Student: The target is a bacterial PIN domain-containing protein: MILYLDTSALVKLYAEEAGSGLVRQRVRDSDLIATSLVAYAEARSALARKGRSREISRPALTQCKKEFERDWLRLHRLPIDETLIRKAGQLAEEYALRALDALHLATADLMQITLRDAVTFACFDDALNKAAEARGLALLVRP

The starting minibinder is: MSKKKRDFLRRVVEHLYSIFLNADAGSEEGRAAEYEDFLEQAYGAALFNGMSDEEFVELVKEVTQ

A model of the two together, with the target as the first chain:
């Protein structure tokens, strides 16, 4: 199974919240874990916010960042180019998506084509999940 | 390792190598960094699927020739 993580799903591996158990289980059951290069900046921002809001302690934040950096080097990370951004714009218009959600969708859609294998899309937003299903992606979270 | 899983990993390594080949590195140092990034990602996939270091080296050679 190829598992594509959007940033909300990726962060659940490092900061415990609802859905973390499901994401960890599906990671263990996967043959490839993938995300977009943009997920790095998004994840660092999300983890920092959890530290500022005191959802996680400073020592826990330091440990989360350390684990994230270790894993990041070996994740299947998809680059962002002009072709991908233009596709993301089309999907954002077609499915009424936020820009970064459309970028994640475009990236997962491209992976399915390139690897000629089914991709399971992991996100926790109903609108994005509906769009992913319409693109023929399998879903981690059924709406 | 099964043939099916090795064939899957070959497609992954080929995809990662094509990303490297198409990268605009801007310098020899940037080109080297892109190649290292290719290798790190490929190795991560290999380890995650239980490929030995020897099998991984052979696969990378097959793809990058």
């Amino acid at each position: 199974m190829i598992l594509y993580l959007d940033t909300s799903a990726l962060v659940k591996l490092y900061a415990e919240e609802a859905g973390s158990g499901l994401v960890r289980q599906r990671v263990r059951d996967s043959d490839l874990i993938a995300t977009s290069l943009v997920a790095y900046a998004e994840a660092r921002s999300a983890l920092a916010r959890k530290g500022r809001s005191r959802e996680i302690s400073r020592p826990a934040l330091t440990q989360c960042k350390k684990e994230f950096e270790r894993d990041w080097l070996r994740l299947h990370r998809l680059p962002i180019d002009e072709t991908l951004i233009r596709k993301a714009g089309q999907l954002a218009e077609e499915y009424a998506l936020r820009a970064l959600d459309a970028l994640h969708l475009a990236t997962a859609d491209l992976m399915q084509i390139t690897l000629r294998d089914a991709v399971t899309f992991a996100c926790f937003d109903d609108a994005l999940n509906k769009a992913a299903e319409a693109r023929g992606l399998a879903l981690l979270v059924r709406p | 390792m099964s043939k099916k899983k090795r064939d899957f990993l070959r497609r992954v390594v080929e995809h990662l190598y094509s990303i490297f080949l198409n990268a605009d590195a801007g310098s020899e140092e940037g080109r080297a960094a892109e190649y290292e990034d290719f290798l790190e990602q490929a190795y991560g996939a290999a380890l995650f699927n239980g490929m030995s270091d020897e099998e991984f080296v052979e696969l990378v050679k097959e793809v990058t020739q």

Tutor: All structures and binding effects here are predicted by a model, with none measured in a laboratory.

Student: What does p.Arg11Ile do? The binder's Arg11 hydrogen-bonds to the target's Leu115 backbone and forms a salt bridge with Asp117, close to the like-charged Arg116.

Tutor: This variant is expected to be a much weaker binder, with no reliable pose. Isoleucine can make neither polar link, which probably explains it. The starting design remains the baseline.

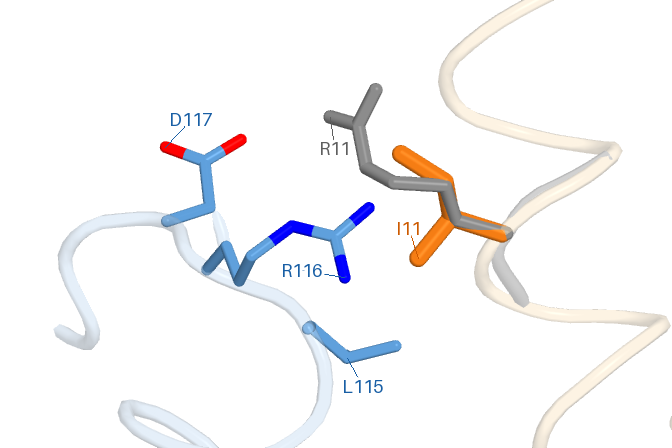
The replacement p.Arg11Ile is overlaid on the earlier pose near Leu115, Arg116 and Asp117, with the old side chain gray, the new one orange and target residues blue. Only one of the repeated predictions is pictured each time, with dashes for its possible hydrogen bonds; a bond that most other predictions lack is treated as absent in the text.

Student: And p.Leu16Ser? Leu16 rests against the target's His76.

Tutor: Computed binding goes up, making this the baseline. Serine only grazes His76, but the binder's His15 now reaches target Leu78, and its Gln41 shifts its packing from Arg77 to His76. A smaller residue may let these neighbors settle differently.

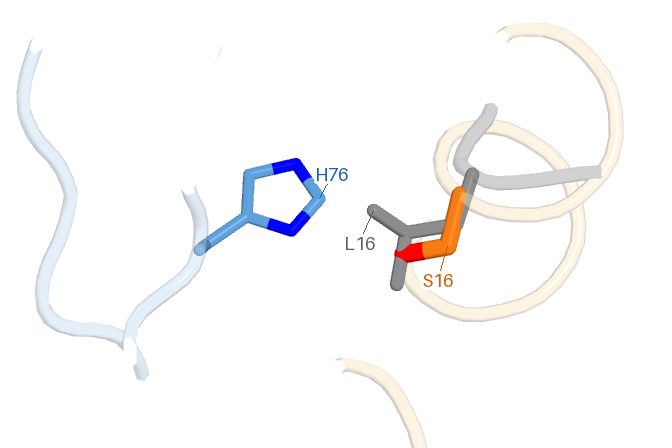
The replacement p.Leu16Ser is shown beside target His76.

Student: What about p.Glu40Lys, p.Ala45Lys and p.Leu47Met together? Glu40 forms a salt bridge with target Arg74, Ala45 grazes Leu32 and Arg74, and Leu47 grazes Arg74.

Tutor: Computed binding goes down. Lys45 packs against target Leu32 and hydrogen-bonds to His76, but Lys40 and Met47 find no stable partners. The binder also loses Gln41's backbone bond to Arg77 and Tyr43's contact with Arg74. Those losses may outweigh the gain, though no single replacement can be blamed.

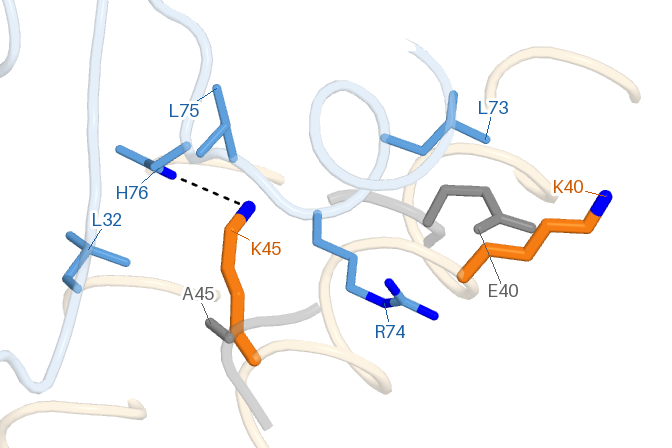
The replacements p.Ala45Lys and p.Glu40Lys appear with target Leu32, Arg74 and His76.

Student: How does p.Gly44Phe fare? Gly44 hardly reaches the target's Arg74.

Tutor: It is expected to be a weaker binder. The ring lies against Arg74, but the binder's Tyr43 loses that contact and its Phe8 loses target Leu32. The added bulk may displace existing packing.

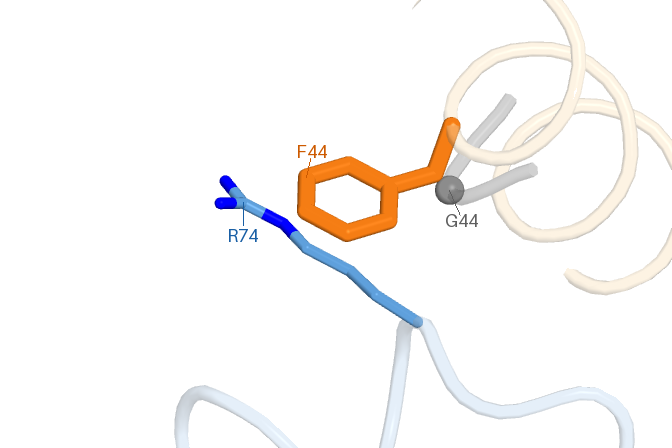
The replacement p.Gly44Phe is shown with target Arg74.

Student: What happens with p.His15Phe? His15 hydrogen-bonds to target His76 and packs against it, Leu78, Thr114 and Leu115.

Tutor: Computed binding goes down. Phenylalanine keeps the other three contacts but loses His76, and the binder's Arg11 loses its salt bridge. This position seems to need a hydrogen-bonding group as well as bulk.

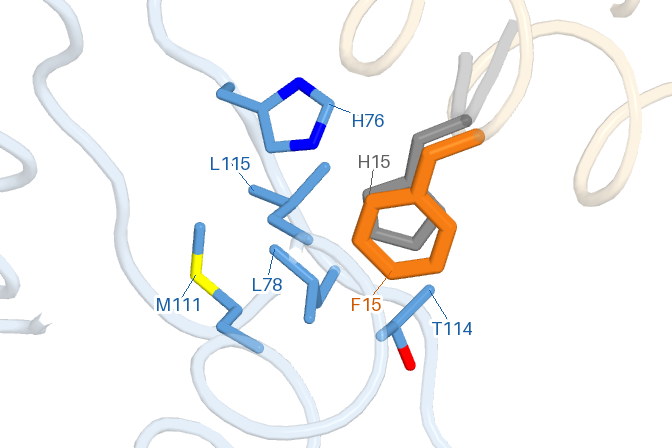
The replacement p.His15Phe sits among target His76, Leu78, Thr114 and Leu115.

Student: And p.Gln41His? Gln41, in the second helix, touches target His76 and hydrogen-bonds to the Arg77 backbone.

Tutor: Computed binding goes down sharply, and the model cannot place the binder with confidence. A rigid ring probably cannot reach that backbone as flexible glutamine does.

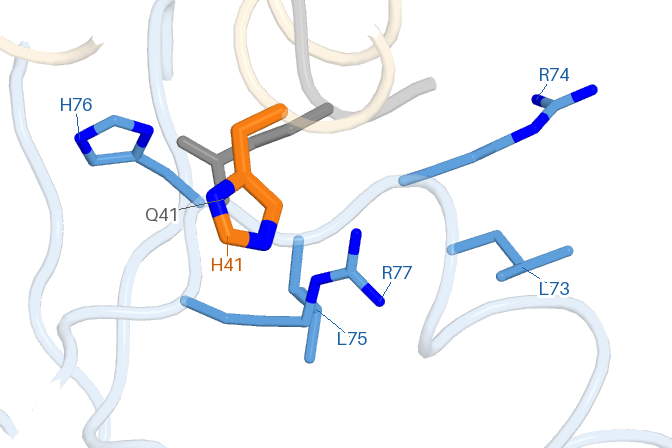
The replacement p.Gln41His is drawn near target His76 and Arg77.

Student: What about p.Phe8Met? Phe8, in the first helix, packs against target Ile2, Asp31 and Leu32.

Tutor: A weaker binder is expected. Methionine loses Ile2, and the binder's His15 lets go of target His76 and Leu78. A slimmer side chain may seat the helix less well.

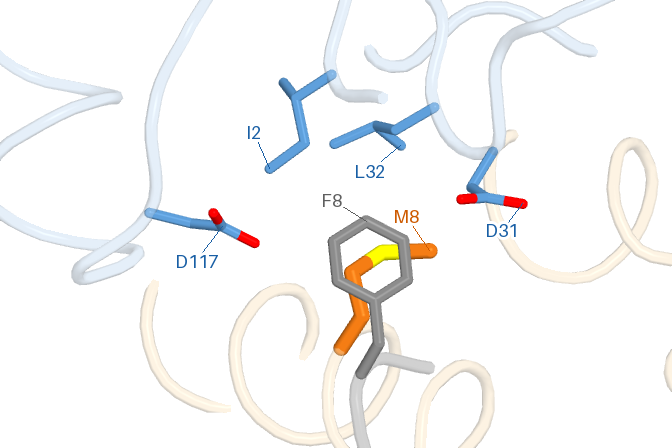
The replacement p.Phe8Met is shown with target Ile2, Asp31 and Leu32.

Student: And p.Tyr43Met? Tyr43 leans on the target's Arg74.

Tutor: Computed binding is essentially unchanged, so the baseline stays. Methionine only brushes Arg74, suggesting that the ring's contact contributes little.

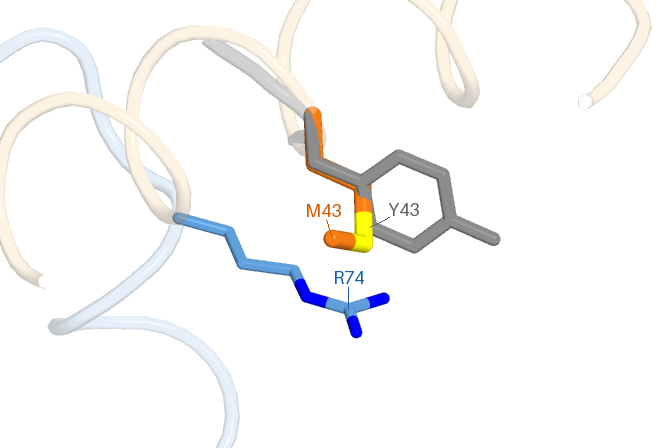
The replacement p.Tyr43Met appears beside target Arg74.

Student: What of p.Arg11Phe, p.Gln41Leu and p.Asn49Tyr? The old residues hydrogen-bond to the target backbone at Leu115, Arg77 and Asp31, respectively, and Arg11 also pairs with Asp117.

Tutor: The variant is expected to be a far weaker binder and has no dependable pose. Giving up three backbone-bonding residues at once is a plausible cause, but their shares cannot be separated.

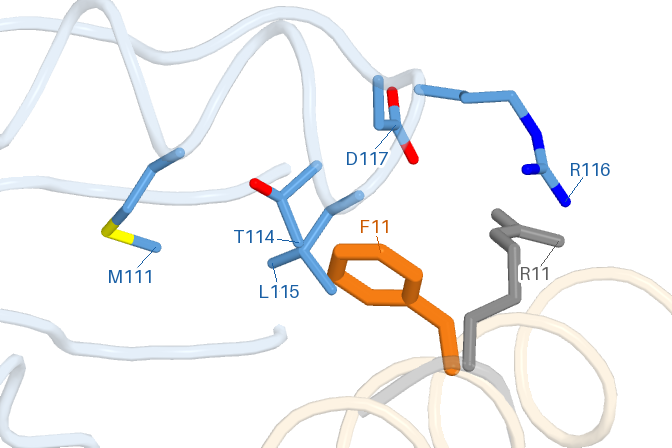
The replacement p.Arg11Phe is overlaid on the earlier pose near target Leu115, Arg116 and Asp117.

Student: What does p.His15Gly do, given His15's bond to target His76 and its packing on Leu78, Thr114 and Leu115?

Tutor: Computed binding goes down steeply, leaving the pose uncertain. Glycine has no side chain for either job, and it may also loosen the helix.

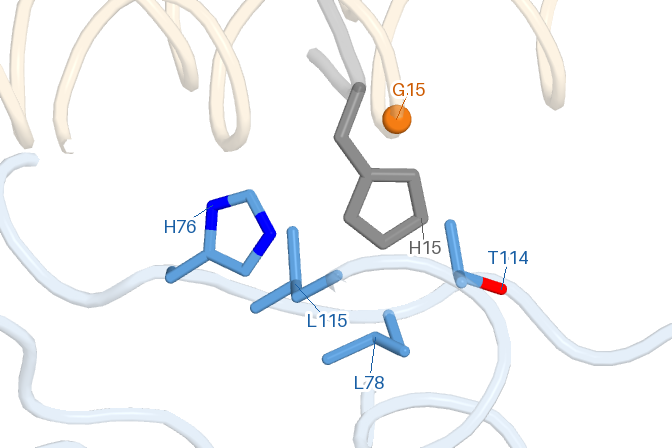
The replacement p.His15Gly is drawn with target His76, Leu78, Thr114 and Leu115.

Student: How about p.Arg11Lys, p.Ile19Gln and p.Leu47His? Arg11 links to target Leu115 and Asp117, Ile19 rests on Pro79, and Leu47 grazes Arg74.

Tutor: This is expected to be a weaker binder. All three new residues keep those contacts, so the reason is unclear, although the binder's Glu40 loses its salt bridge to target Arg74.

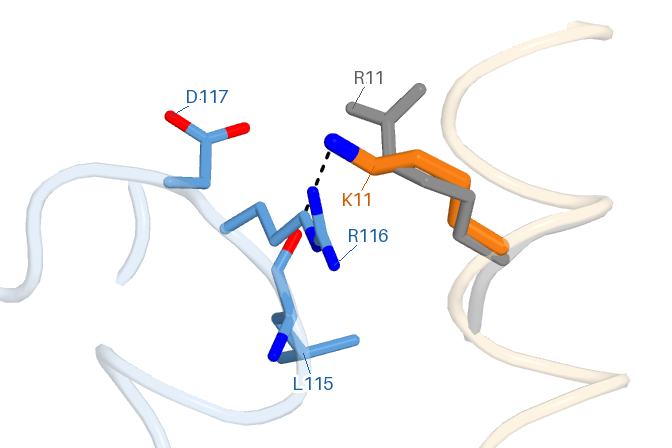
The replacement p.Arg11Lys is shown near target Leu115, Arg116 and Asp117.

Student: And p.His15Gln, p.Glu40Arg and p.Phe48Arg? His15 bonds to target His76, Glu40 pairs with Arg74, and Phe48 covers Val27, Asp31 and Ile33.

Tutor: Computed binding goes up, and all three enter the baseline. Gln15 keeps the His76 hydrogen bond, while Arg40 trades the salt bridge for packing on target Leu73. Arg48 still touches Asp31 and Ile33 and adds hydrogen bonds to the Val27 and Ser30 backbone. Arginine may suit the exposed carbonyls where that target helix ends, but the credit belongs to the set.

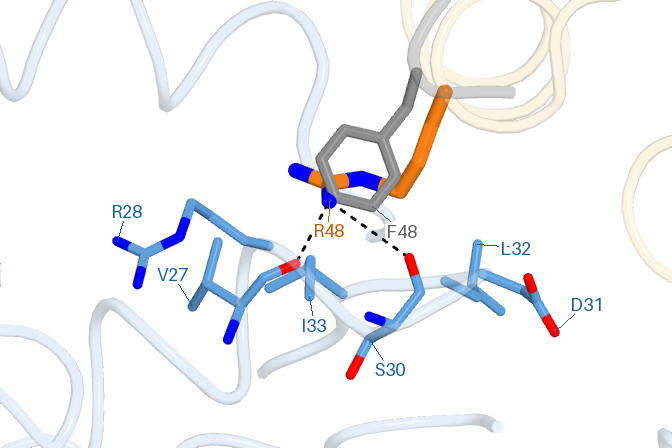
The replacement p.Phe48Arg appears with target Val27, Ser30, Asp31 and Ile33.

Student: What about p.Phe8Val, p.Ala45Ser and p.Arg48Pro? Phe8 packs on target Ile2, Asp31 and Leu32, Ala45 skims Asp31 and Leu32, and Arg48 bonds to Val27 and Ser30.

Tutor: A much weaker binder is expected, with no trustworthy pose. Valine is far smaller than the ring, while proline cannot donate hydrogen bonds and tends to disrupt helices. Either could be responsible.

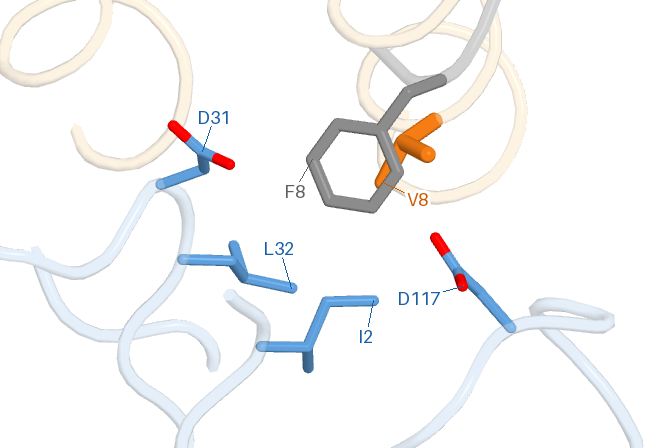
The replacement p.Phe8Val is drawn near target Ile2, Asp31 and Leu32.

Student: How do p.Gln15Arg, p.Arg40Gln and p.Ala45Glu fare? Gln15 contacts target His76 and Leu115, Arg40 lies on Leu73, and Ala45 skims Asp31 and Leu32.

Tutor: Computed binding goes down a long way. Glu45 packs on target Leu32 and bonds to His76, but Arg15 loses His76, and both it and Gln40 make only glancing contacts. Arginine may be too long for position 15, though this variant does not isolate it.

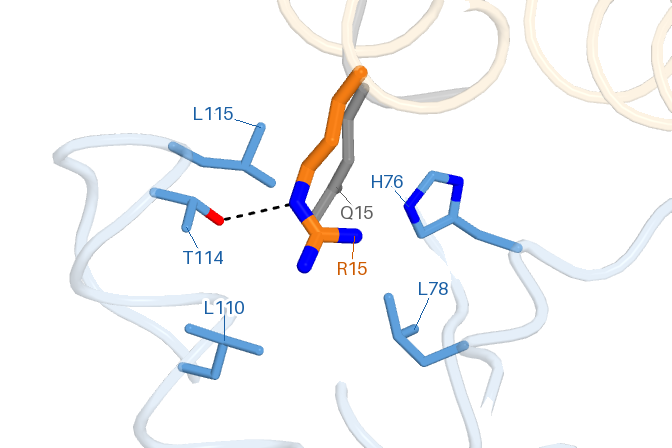
The replacement p.Gln15Arg is shown with target His76, Leu78, Leu110, Thr114 and Leu115.

Student: What about going back with p.Ser16Leu? In the current baseline, Ser16 hydrogen-bonds to target His76.

Tutor: The variant is expected to be a stronger binder and becomes the baseline. Leucine packs against His76 again. The opposite replacement was favored earlier, so the preference probably depends on context, perhaps on having glutamine rather than histidine next door.

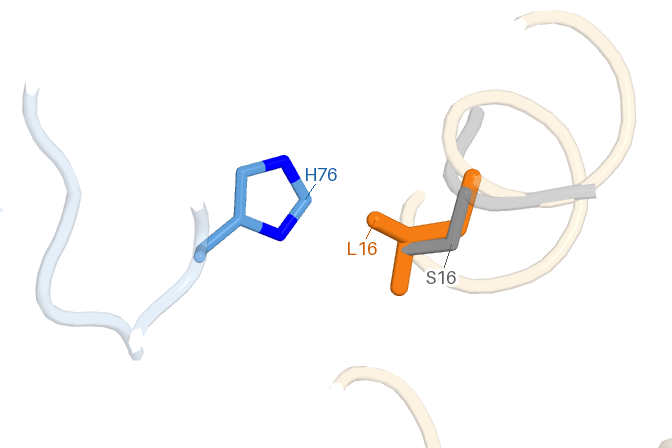
The replacement p.Ser16Leu appears beside target His76.

Student: And p.Phe8Tyr? Phe8 now touches target Ile2, Asp31, Leu32 and Asp117.

Tutor: Computed binding goes down greatly. Tyrosine hydrogen-bonds to target Asp31 and the Met1 backbone, but the pose shifts. Both it and the binder's Val12 lose Leu32, and Lys5 loses its salt bridge to Asp31. Accommodating the hydroxyl apparently costs more than its bonds return.

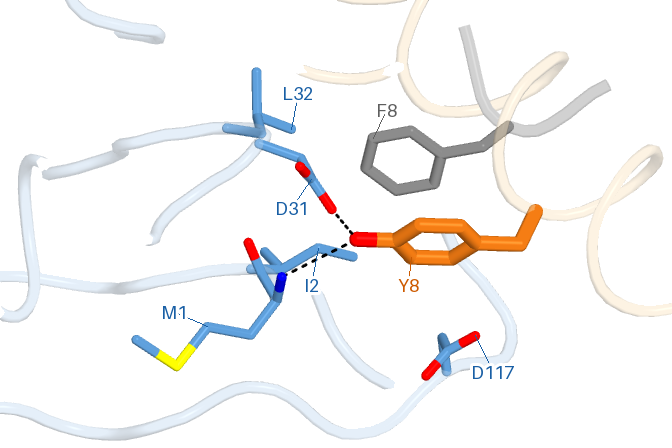
The replacement p.Phe8Tyr is drawn with target Met1, Ile2, Asp31, Leu32 and Asp117.

Student: What happens with p.Leu16Asn, p.Arg40Ser and p.Gln41Glu? Leu16 packs on target His76, Arg40 on Leu73, and Gln41 on Arg77, whose backbone it also bonds to.

Tutor: This is expected to be a much weaker binder. Asn16 bonds to target His76, Ser40 bonds to the Leu73 backbone, and Glu41 adds a salt bridge to Arg77. However, the binder's Arg11 and Val12 stop packing on Leu115. The polar gains may not repay the lost packing, especially as polar groups must shed water to pair.

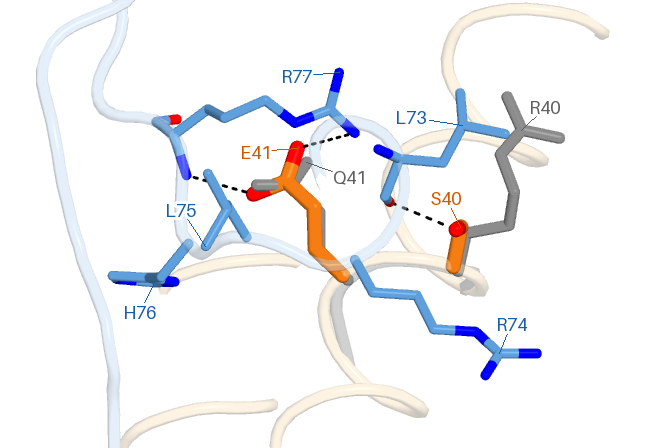
The replacements p.Gln41Glu and p.Arg40Ser are shown near target Leu73 and Arg77.

Student: What of p.Asp37Ser, p.Arg40Lys and p.Gly44Phe? Asp37 forms a salt bridge with target Arg77, Arg40 rests on Leu73, and Gly44 hardly reaches Arg74.

Tutor: Computed binding goes up, giving a new baseline. Ser37 hydrogen-bonds to target Arg77, Lys40 keeps Leu73, and Phe44 takes over Arg74 from the binder's Tyr43. Phe44 was unfavorable alone in an earlier baseline, so its value may depend on its neighbors, or the other replacements may supply the gain.

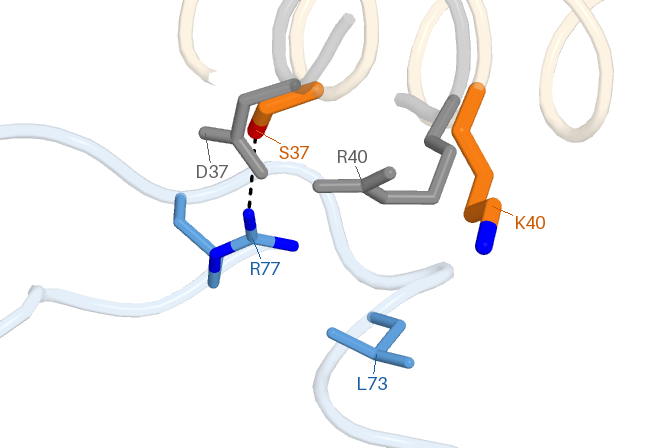
The replacements p.Arg40Lys and p.Asp37Ser appear with target Leu73 and Arg77.

Student: And p.Phe8Ile? Here Phe8 packs against target Ile2, Leu32 and Asp117.

Tutor: A far weaker binder is expected. Isoleucine keeps only Asp117, and the binder's Gln15 loses target Leu115. A short, branched side chain probably cannot span the hydrophobic patch.

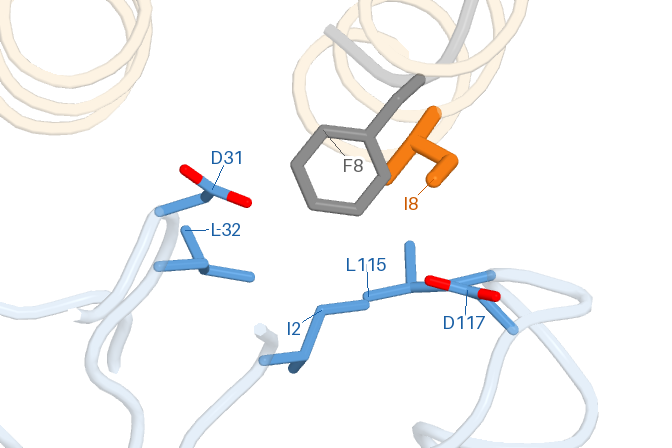
The replacement p.Phe8Ile is drawn with target Ile2, Leu32, Leu115 and Asp117.

Student: Which design is best overall?

Tutor: The one carrying p.His15Gln, p.Asp37Ser, p.Glu40Lys, p.Gly44Phe and p.Phe48Arg, with Leu16 restored. It has a confidently modelled interface and is expected to be a much stronger binder than the start: MSKKKRDFLRRVVEQLYSIFLNADAGSEEGRAAEYESFLKQAYFAALRNGMSDEEFVELVKEVTQ

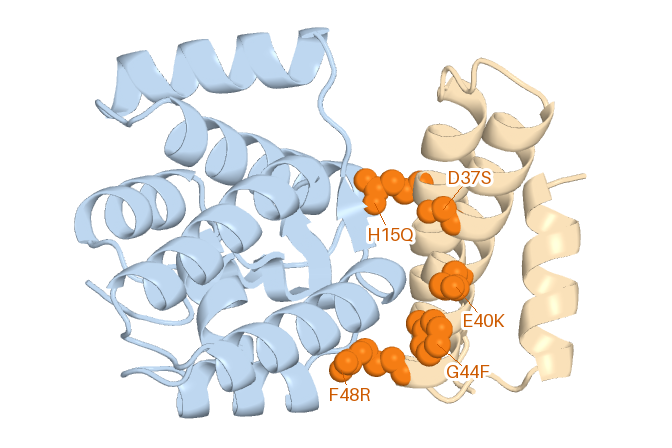
The final complex shows the target in pale blue, the binder in pale orange and the side chains that differ from the start as orange spheres.

Student: So what does this target want from a binder?

Tutor: On the binder's first helix, the predictions favor phenylalanine at 8 against target Ile2 and Leu32, arginine at 11 bonding to the Leu115 backbone, and a medium-sized polar residue at 15, such as glutamine, bonding to His76. Val12, Leu16 and Ile19 add hydrophobic packing, though the preference at 16 varies with context.

On the second helix, they favor hydrogen bonds to the target's backbone, from Gln41 to Arg77, Arg48 to Val27 and Ser30, and Asn49 to Asp31. Ser37, Lys40 and Phe44 are supported only as a group, and position 43 appears tolerant.

They disfavor shrinking Phe8 or adding a hydroxyl to it, making position 11 hydrophobic, removing the hydrogen bond at 15, putting histidine at 41, and adding polar contacts at the expense of packing on target Leu32 and Leu115.